Researcher: The target is an allene oxide cyclase barrel-like domain-containing protein from Flavobacteriaceae: MKTKTTLLVAIIAVLFSCSPEHNESNMDSLVLDREGETSGDPVTLYQTDLMAGQNILMGYVRVDLVNGEIVVTYQSDGDWVIEETHLFIGELNQLPTNNGGNPKIGQFPYIGTHPAGTTTVAYTGQSMLTGQCVYVAAHAVVTNTISGQSETAWGAGVPIGGNSWAMMFEVCN

The starting nanobody is: QVQLVESGGGLVQAGGSLRLSCAASGFTTSPAQMYWYRQAPGKEREWVAAIVAVFGITEYADSVKGRFTISRDNAKNTVYLQMNSLKPEDTAVYYCYVEQPGEYWGQGTQVTVSA

In silico complex, binder last:
Amino acid sequence: MKTKTTLLVAIIAVLFSCSPEHNESNMDSLVLDREGETSGDPVTLYQTDLMAGQNILMGYVRVDLVNGEIVVTYQSDGDWVIEETHLFIGELNQLPTNNGGNPKIGQFPYIGTHPAGTTTVAYTGQSMLTGQCVYVAAHAVVTNTISGQSETAWGAGVPIGGNSWAMMFEVCN
Amino acid sequence: QVQLVESGGGLVQAGGSLRLSCAASGFTTSPAQMYWYRQAPGKEREWVAAIVAVFGITEYADSVKGRFTISRDNAKNTVYLQMNSLKPEDTAVYYCYVEQPGEYWGQGTQVTVSA
Repeated sequence: MKTKTTLLVAIIAVLFSCSPEHNESNMDSLVLDREGETSGDPVTLYQTDLMAGQNILMGYVRVDLVNGEIVVTYQSDGDWVIEETHLFIGELNQLPTNNGGNPKIGQFPYIGTHPAGTTTVAYTGQSMLTGQCVYVAAHAVVTNTISGQSETAWGAGVPIGGNSWAMMFEVCN
Repeated sequence: QVQLVESGGGLVQAGGSLRLSCAASGFTTSPAQMYWYRQAPGKEREWVAAIVAVFGITEYADSVKGRFTISRDNAKNTVYLQMNSLKPEDTAVYYCYVEQPGEYWGQGTQVTVSA
């Protein structure tokens, strides 16, 4: 596939009216928002499977660095939609858990209920310095639009603990 | 502090076009995702479109697919909704929305489509 790191080219093309392979805007508009700069290209730090009901690959969770800020994106594939998300980003000792070690998703900092048909959800987290690492626990409630099957989903990684199948993964800049 | 300011609403004949704007300011971190919703008189607020701004990923409600386009100003933290082929059924107050953490709504801009 030709999906290289060409996001850089798209942004440059906006500035120069050069050949855009991108995407983000129909017009080659410059991104001069409150960062005040040509937007830095996203740098993907990590990507993992988004697993429904332990065994069903239904999408991915991707973590990018954009202008020094971490951006976590849930992407569903096929006939799956994302109804709710509960996202933790931070130090392991800050991960909300009960006494049994099960995650308390209702205490995760990023919580959303999404429009019907949603297949992409993204959150901006904190700034990350070079060499810094955080843990990500990415929970979702997902529904298959063909079967009506509803499942809990997690971004694949290592077990959080307790008696659930909840997972987390470490991301370093 | 946090502000979402919509503009560009108005009265237009069926089949016409309007472009709405939403300027976002006051957020501690850049919103990754921005939304348009609308509410017609006597109805519940309904989702219209969403964009993941950094990646340009867009999603639309079925009722507006092919007619509406969500986009962003590459220079500003501003999101647009280009509305073409407008129908009387599109008459509503249109709201900008951000979820990051917390829920932030703009005050809305009225769109009226006359037959």

Modeller: Every structure and binding outcome here comes from computation, not experiment.

Researcher: With each chain numbered sequentially, the first candidate is F27W/E59K. Binder Phe27 has no stable contact, while Glu59 hydrogen-bonds to the backbone and side chain of target Thr119. What happens?

Modeller: The pair is predicted to weaken binding. Trp27 finds no partner, and Lys59 only grazes target Gly117. The pose shifts, adding bonds to target Thr113 and His114, but these apparently cannot replace glutamate's.

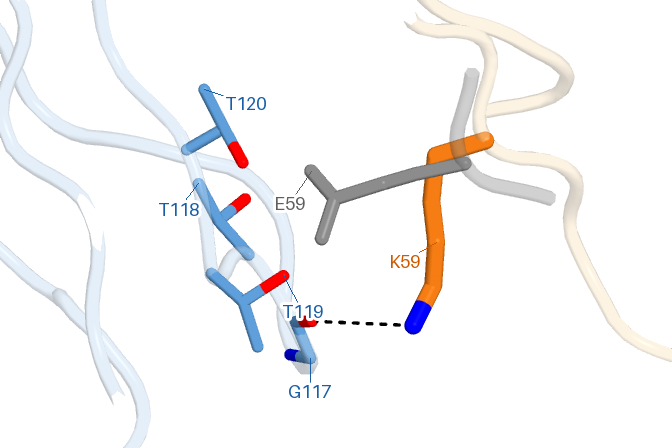
E59K near target Gly117 to Thr120, with the old side chain gray, the new one orange and target residues blue. In every panel, a dashed line is a polar contact in that particular model; the text counts only contacts that most of the models share.

Researcher: What about G56L/P101A? Binder Gly56 makes no lasting contact, and Pro101 rests against target Tyr110.

Modeller: This is predicted to strengthen binding and becomes the reference, the design that further substitutions build on. Ala101 still meets target Tyr110, Leu56 stays unengaged, and binder Glu99 now reaches target Gly112. Removing proline may let CDR3 settle, though neither substitution is isolated.

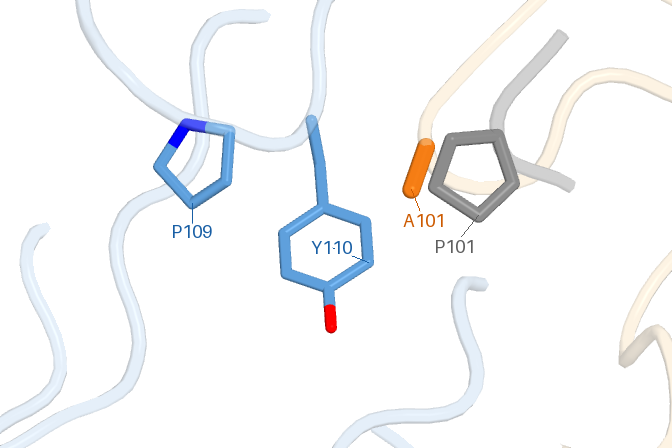
P101A beside target Pro109 and Tyr110.

Researcher: F55L/L56Y changes that leucine and binder Phe55, which lies against target Arg62, Asp64 and Thr73.

Modeller: Binding is predicted to weaken greatly. Leu55 keeps only target Thr73, while Tyr56 reaches target Asn23, Glu24 and Asp28. Those additions probably cannot compensate for losing the broad ring at 55.

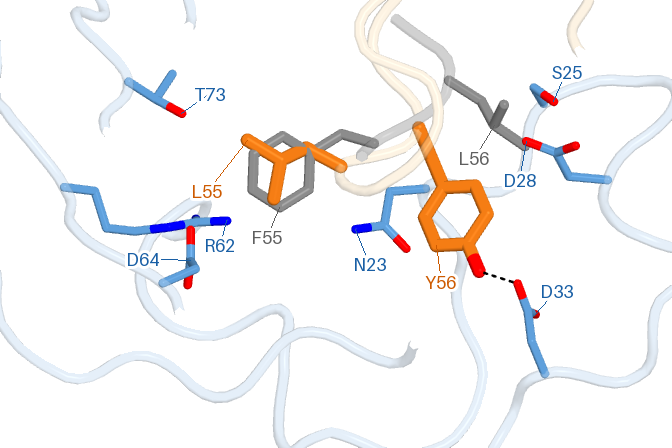
F55L/L56Y with target residues including Asn23, Asp28, Arg62, Asp64 and Thr73.

Researcher: T29Q/L56G restores the glycine and replaces binder Thr29, which touches target Glu69 and Thr124.

Modeller: Together they are predicted to strengthen binding, so the reference now carries T29Q/P101A. Gln29 lies along target Thr124 and Gly125. Its longer polar side chain may suit this strand, although the restored glycine could also contribute.

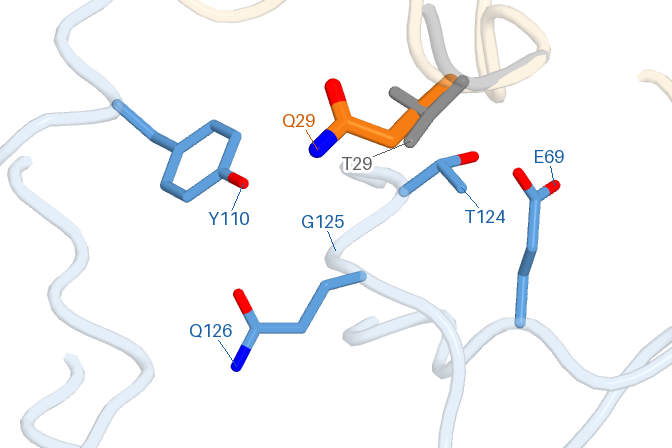
T29Q near target Glu69, Thr124 and Gly125, with the old binder overlaid on the new pose.

Researcher: How does Q29F/A101R fare? Binder Gln29 has those strand contacts, and Ala101 touches target Tyr110.

Modeller: It is predicted to weaken binding sharply, and no reliable pose emerges. Arginine may be too bulky beside target Tyr110, or phenylalanine may suit the strand poorly, but there are no contacts to judge by.

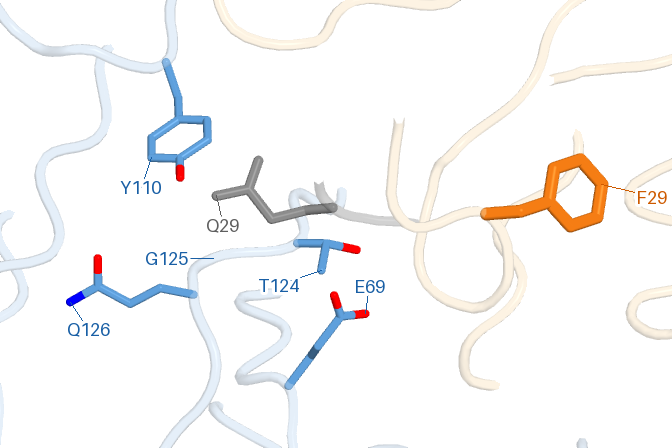
Q29F overlaid on the earlier pose, near target Tyr110, Thr124 and Gly125.

Researcher: And A32L/F55K? Binder Ala32 sits against target Ala122 and Tyr123, its backbone bonding to target Thr124. Phe55 covers target Pro42, Arg62, Asp64 and Thr73.

Modeller: These are predicted to weaken binding greatly, leaving the nanobody's placement uncertain. Leucine could crowd the close backbone approach, while lysine trades a flat ring for a positive charge near target Arg62.

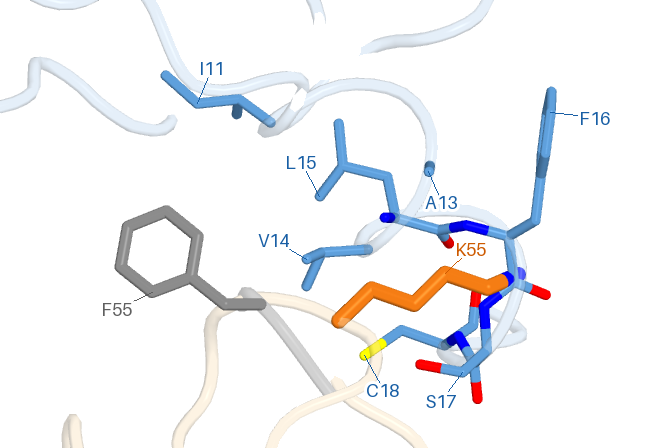
F55K overlaid on the earlier pose, with target residues including Ile11, Leu15 and Phe16.

Researcher: In S30P/A53G, binder Ser30 starts out hydrogen-bonded to target Glu69 and, through its backbone, target Thr124. Ala53 has no regular partner.

Modeller: Binding is predicted to weaken markedly, with no dependable pose. Proline lacks both a hydroxyl and a backbone NH, so it could disrupt those bonds. Glycine might also loosen CDR2.

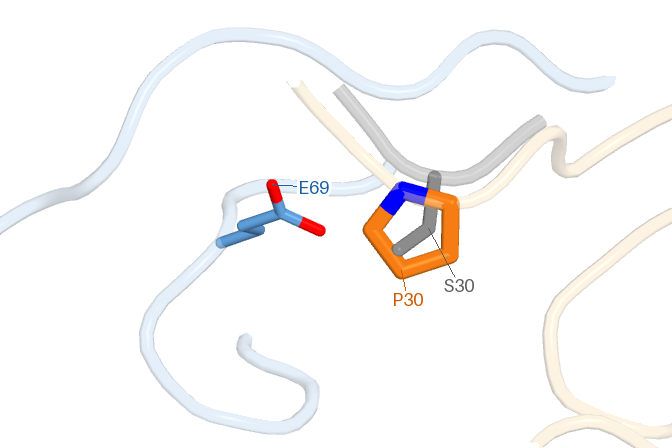
S30P overlaid on the earlier pose, beside target Glu69.

Researcher: Q29K/Q33F replaces two binder glutamines. Gln29 touches target Thr124 and Gly125, and Gln33 bonds to the backbone of target Thr120 and Ala122.

Modeller: This candidate is also predicted to weaken binding greatly and cannot be placed reliably. Phenylalanine's side chain cannot hydrogen-bond to a strand as an amide does, a plausible cause, though lysine's share is unknown.

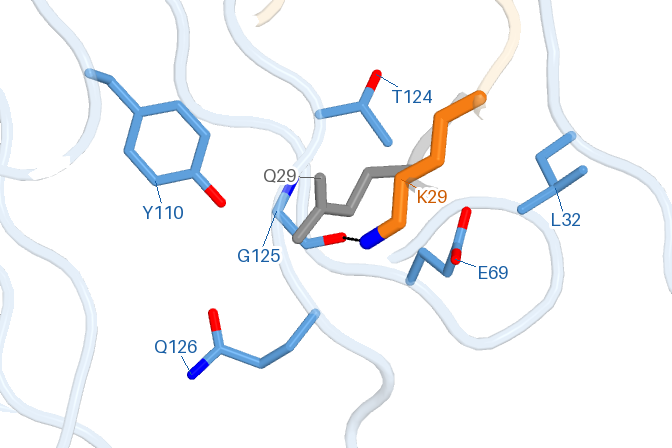
Q29K with target residues including Glu69, Tyr110, Thr124 and Gly125.

Researcher: What of Q29F/G56N, changing the same strand-contacting Gln29 and the binder's unengaged Gly56?

Modeller: It is predicted to weaken binding severely. The nanobody adopts a different pose, where neither new residue holds a contact. Both candidates containing Phe29 fare badly, which casts suspicion on it without isolating it.

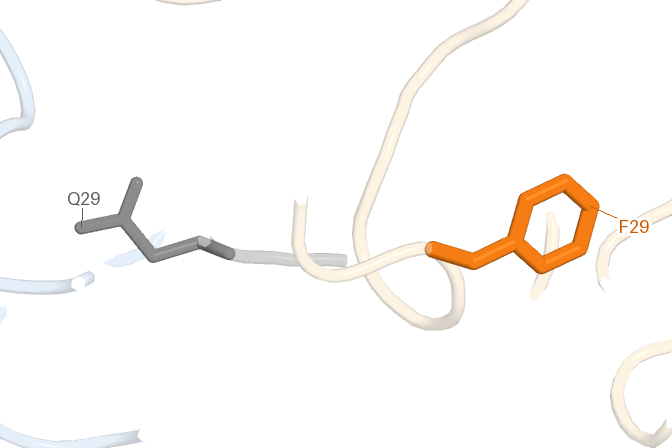
Q29F, with the old binder overlaid on the new pose.

Researcher: A32S/A101N makes two binder alanines polar. Ala32 meets target Ala122 through Thr124, and Ala101 meets target Tyr110.

Modeller: The combination is predicted to weaken binding greatly. Ser32 hydrogen-bonds to target Ala122 and Thr124, and Asn101 keeps the tyrosine contact. However, the pose shifts and binder Gln33 loses its bond to target Thr120. The new bonds may come at the expense of a snug nonpolar fit.

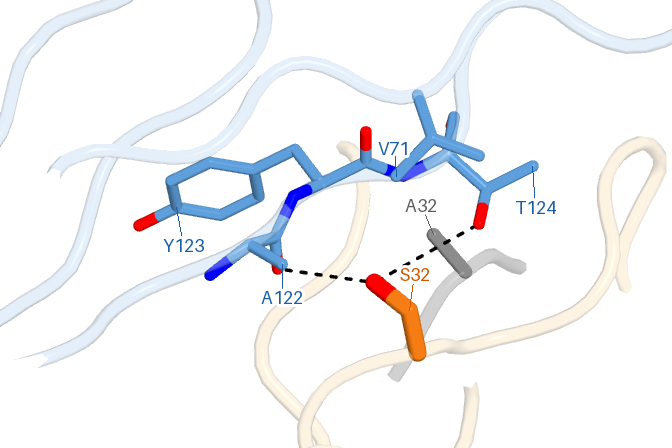
A32S among target Val71, Ala122, Tyr123 and Thr124.

Researcher: What does V54Y/I57Y do? Binder Val54 contacts target Pro42 and Val66, and Ile57 leans on target Thr120.

Modeller: The tyrosines are predicted to weaken binding. Tyr54 meets target Val66 and Val71, and Tyr57 stays on target Thr120. The pose moves, perhaps to accommodate rings where compact, branched side chains fit.

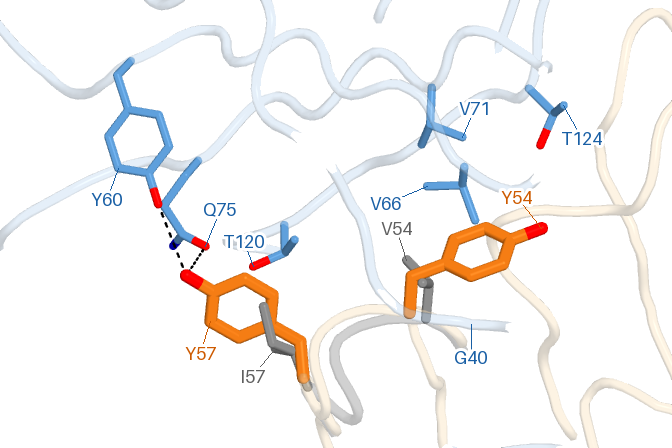
V54Y/I57Y with target residues including Val66, Val71 and Thr120.

Researcher: Q29T/A101E replaces binder Gln29, on target Thr124 and Gly125, and binder Ala101, on target Tyr110.

Modeller: Binding is predicted to weaken sharply. In a shifted pose, Thr29 recovers its original contacts and Glu101 adds a hydrogen bond to target Tyr110. The contacts alone don't explain so large a loss, though placing another acid near binder Glu99 might be costly.

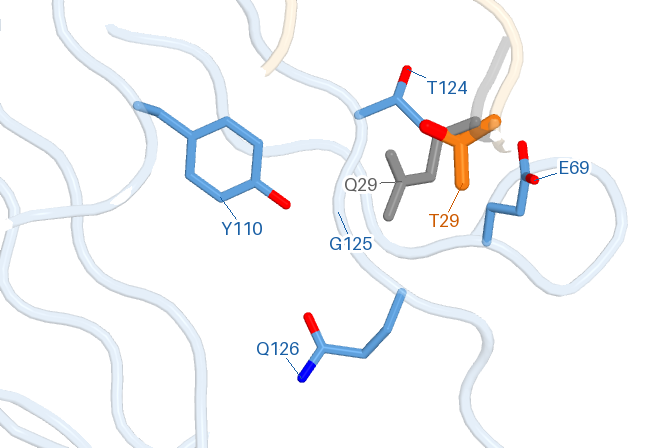
Q29T near target Glu69, Tyr110, Thr124 and Gly125.

Researcher: And A53V/E99Q? Binder Ala53 has no stable contact, while Glu99 touches target Gly112 and Tyr123, hydrogen-bonding to the latter.

Modeller: This pair is predicted to strengthen binding, and both substitutions join the reference. The pose adjusts, with Gln99 keeping target Gly112 and bonding to target His114 and the backbone of target Thr113. Binder Ala32 also settles against target Thr124. An amide can donate as well as accept hydrogen bonds, which may suit this strand. Val53 remains unengaged but could shape CDR2.

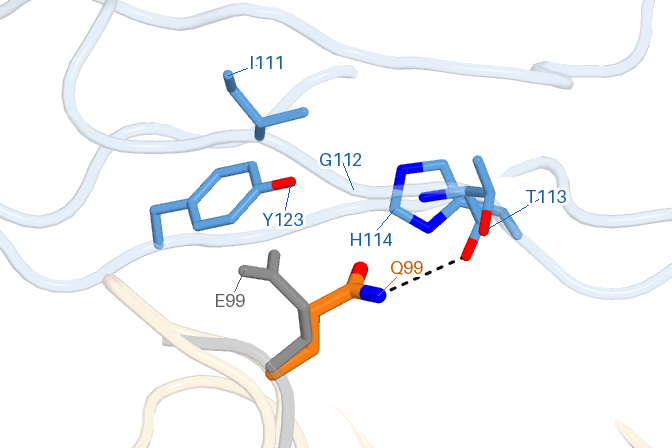
E99Q beside target Gly112, Thr113, His114 and Tyr123.

Researcher: A32L/F55Y alters binder Ala32, against target Ala122 through Thr124, and Phe55, now against target Pro42, Arg62 and Asp64.

Modeller: It is predicted to weaken binding greatly, without a trustworthy pose. Both Leu32 candidates end this way, even when position 55 stays aromatic, so crowding at 32 seems likely. Tyrosine's hydroxyl could still contribute.

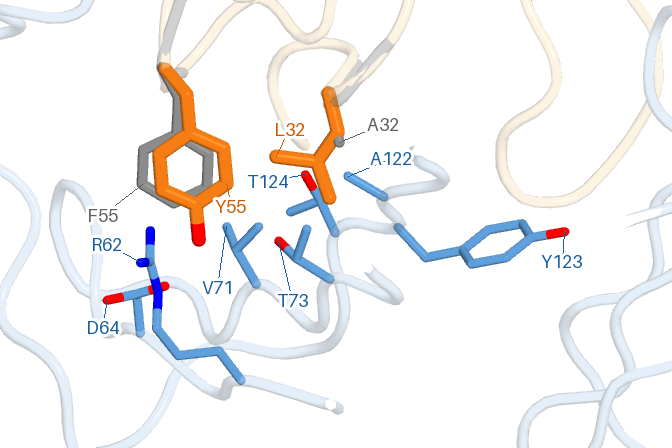
A32L/F55Y overlaid on the earlier pose, near target Arg62, Asp64 and Ala122 to Thr124.

Researcher: How about V54T/F55I? Binder Val54 touches target Val66, and Phe55 covers the same patch as before.

Modeller: Predicted binding is essentially unchanged, so the reference stays. Thr54 contacts target Val66 and Val71, while Ile55 only brushes target Pro42, Arg62 and Thr73. The ring therefore seems dispensable here, perhaps because valine-shaped threonine compensates.

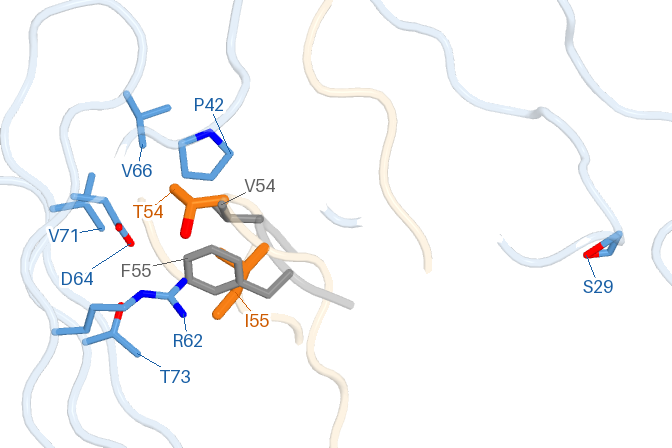
V54T/F55I near target Pro42, Arg62, Val66, Val71 and Thr73.

Researcher: Consider Y35H/E59Y. Binder Tyr35 rests on target Pro115, while Glu59 lies against target Thr118 and Thr119, bonding to the latter.

Modeller: These substitutions are predicted to weaken binding. His35 keeps the proline contact, and Tyr59 bonds instead to the backbone of target Thr120. As the pose shifts, binder Gln33, Phe55 and Gln99 lose their links to target Thr120, Asp64 and His114, respectively. Glu59 may help hold the interface in register.

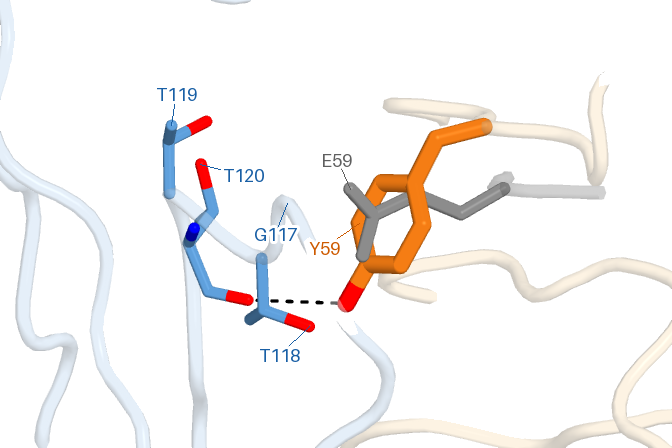
E59Y beside target Gly117 to Thr120.

Researcher: And Q29Y/F55S? Binder Gln29 lies along target Thr124 and Gly125, now bonding to target Tyr110 and the Gly125 backbone. Phe55 touches target Pro42, Arg62 and Asp64.

Modeller: Binding is predicted to weaken. Tyr29 spans target Thr124 to Gln126 without those bonds, and Ser55 holds no contact. The pose moves, and binder Gln99 loses its bond to target His114. Lost bonding and lost packing could both matter.

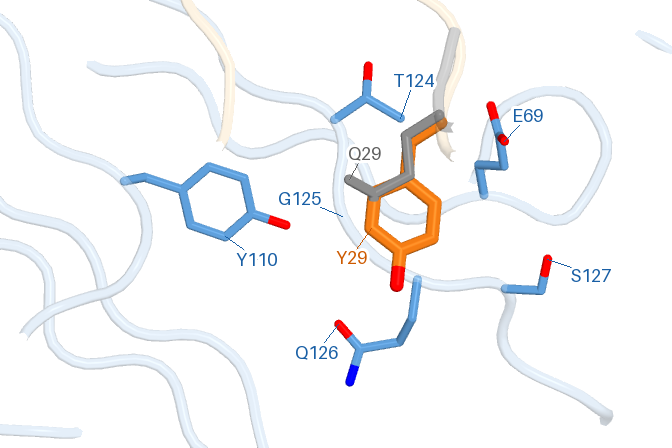
Q29Y near target Tyr110 and Thr124 to Gln126.

Researcher: Which design comes out best?

Modeller: The one carrying T29Q/A53V/E99Q/P101A, which is predicted to strengthen binding greatly over the start and has a confidently modelled interface: QVQLVESGGGLVQAGGSLRLSCAASGFTQSPAQMYWYRQAPGKEREWVAAIVVVFGITEYADSVKGRFTISRDNAKNTVYLQMNSLKPEDTAVYYCYVQQAGEYWGQGTQVTVSA

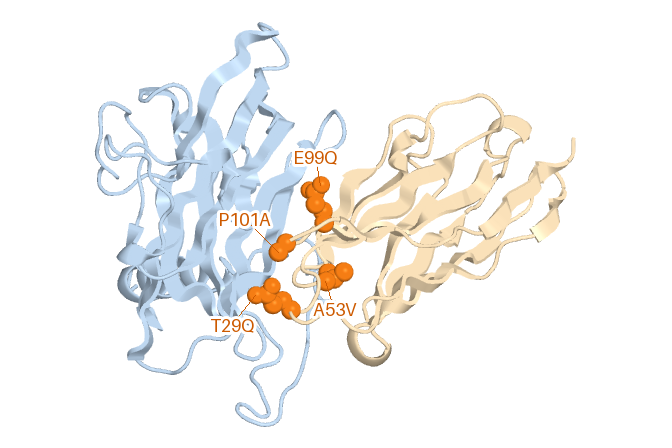
The final complex, with the target pale blue, the binder pale orange and side chains that differ from the start as orange spheres.

Researcher: What does this target want from a binder?

Modeller: The predictions favor neutral amides that hydrogen-bond to its strands: binder Gln29 at target Tyr110 and Gly125, Gln33 at target Thr120 and Ala122, Gln99 at target Thr113 and His114, and Gln100 at target Thr124. Binder Ser30 and Glu59 add bonds to target Glu69 and Thr119, and framework Arg72 forms a salt bridge with target Asp28.

They also favor alanine at binder positions 32 and 101, compact branched residues at 54 and 57, and a hydrophobic side chain at 55, with binder Tyr35 and Trp47 against target Pro115. They disfavor leucine or serine at 32, larger polar or charged residues at 101, aromatics at 29 or 33, proline at 30 and replacing Glu59. Because the substitutions come in pairs, each single-position preference remains an inference.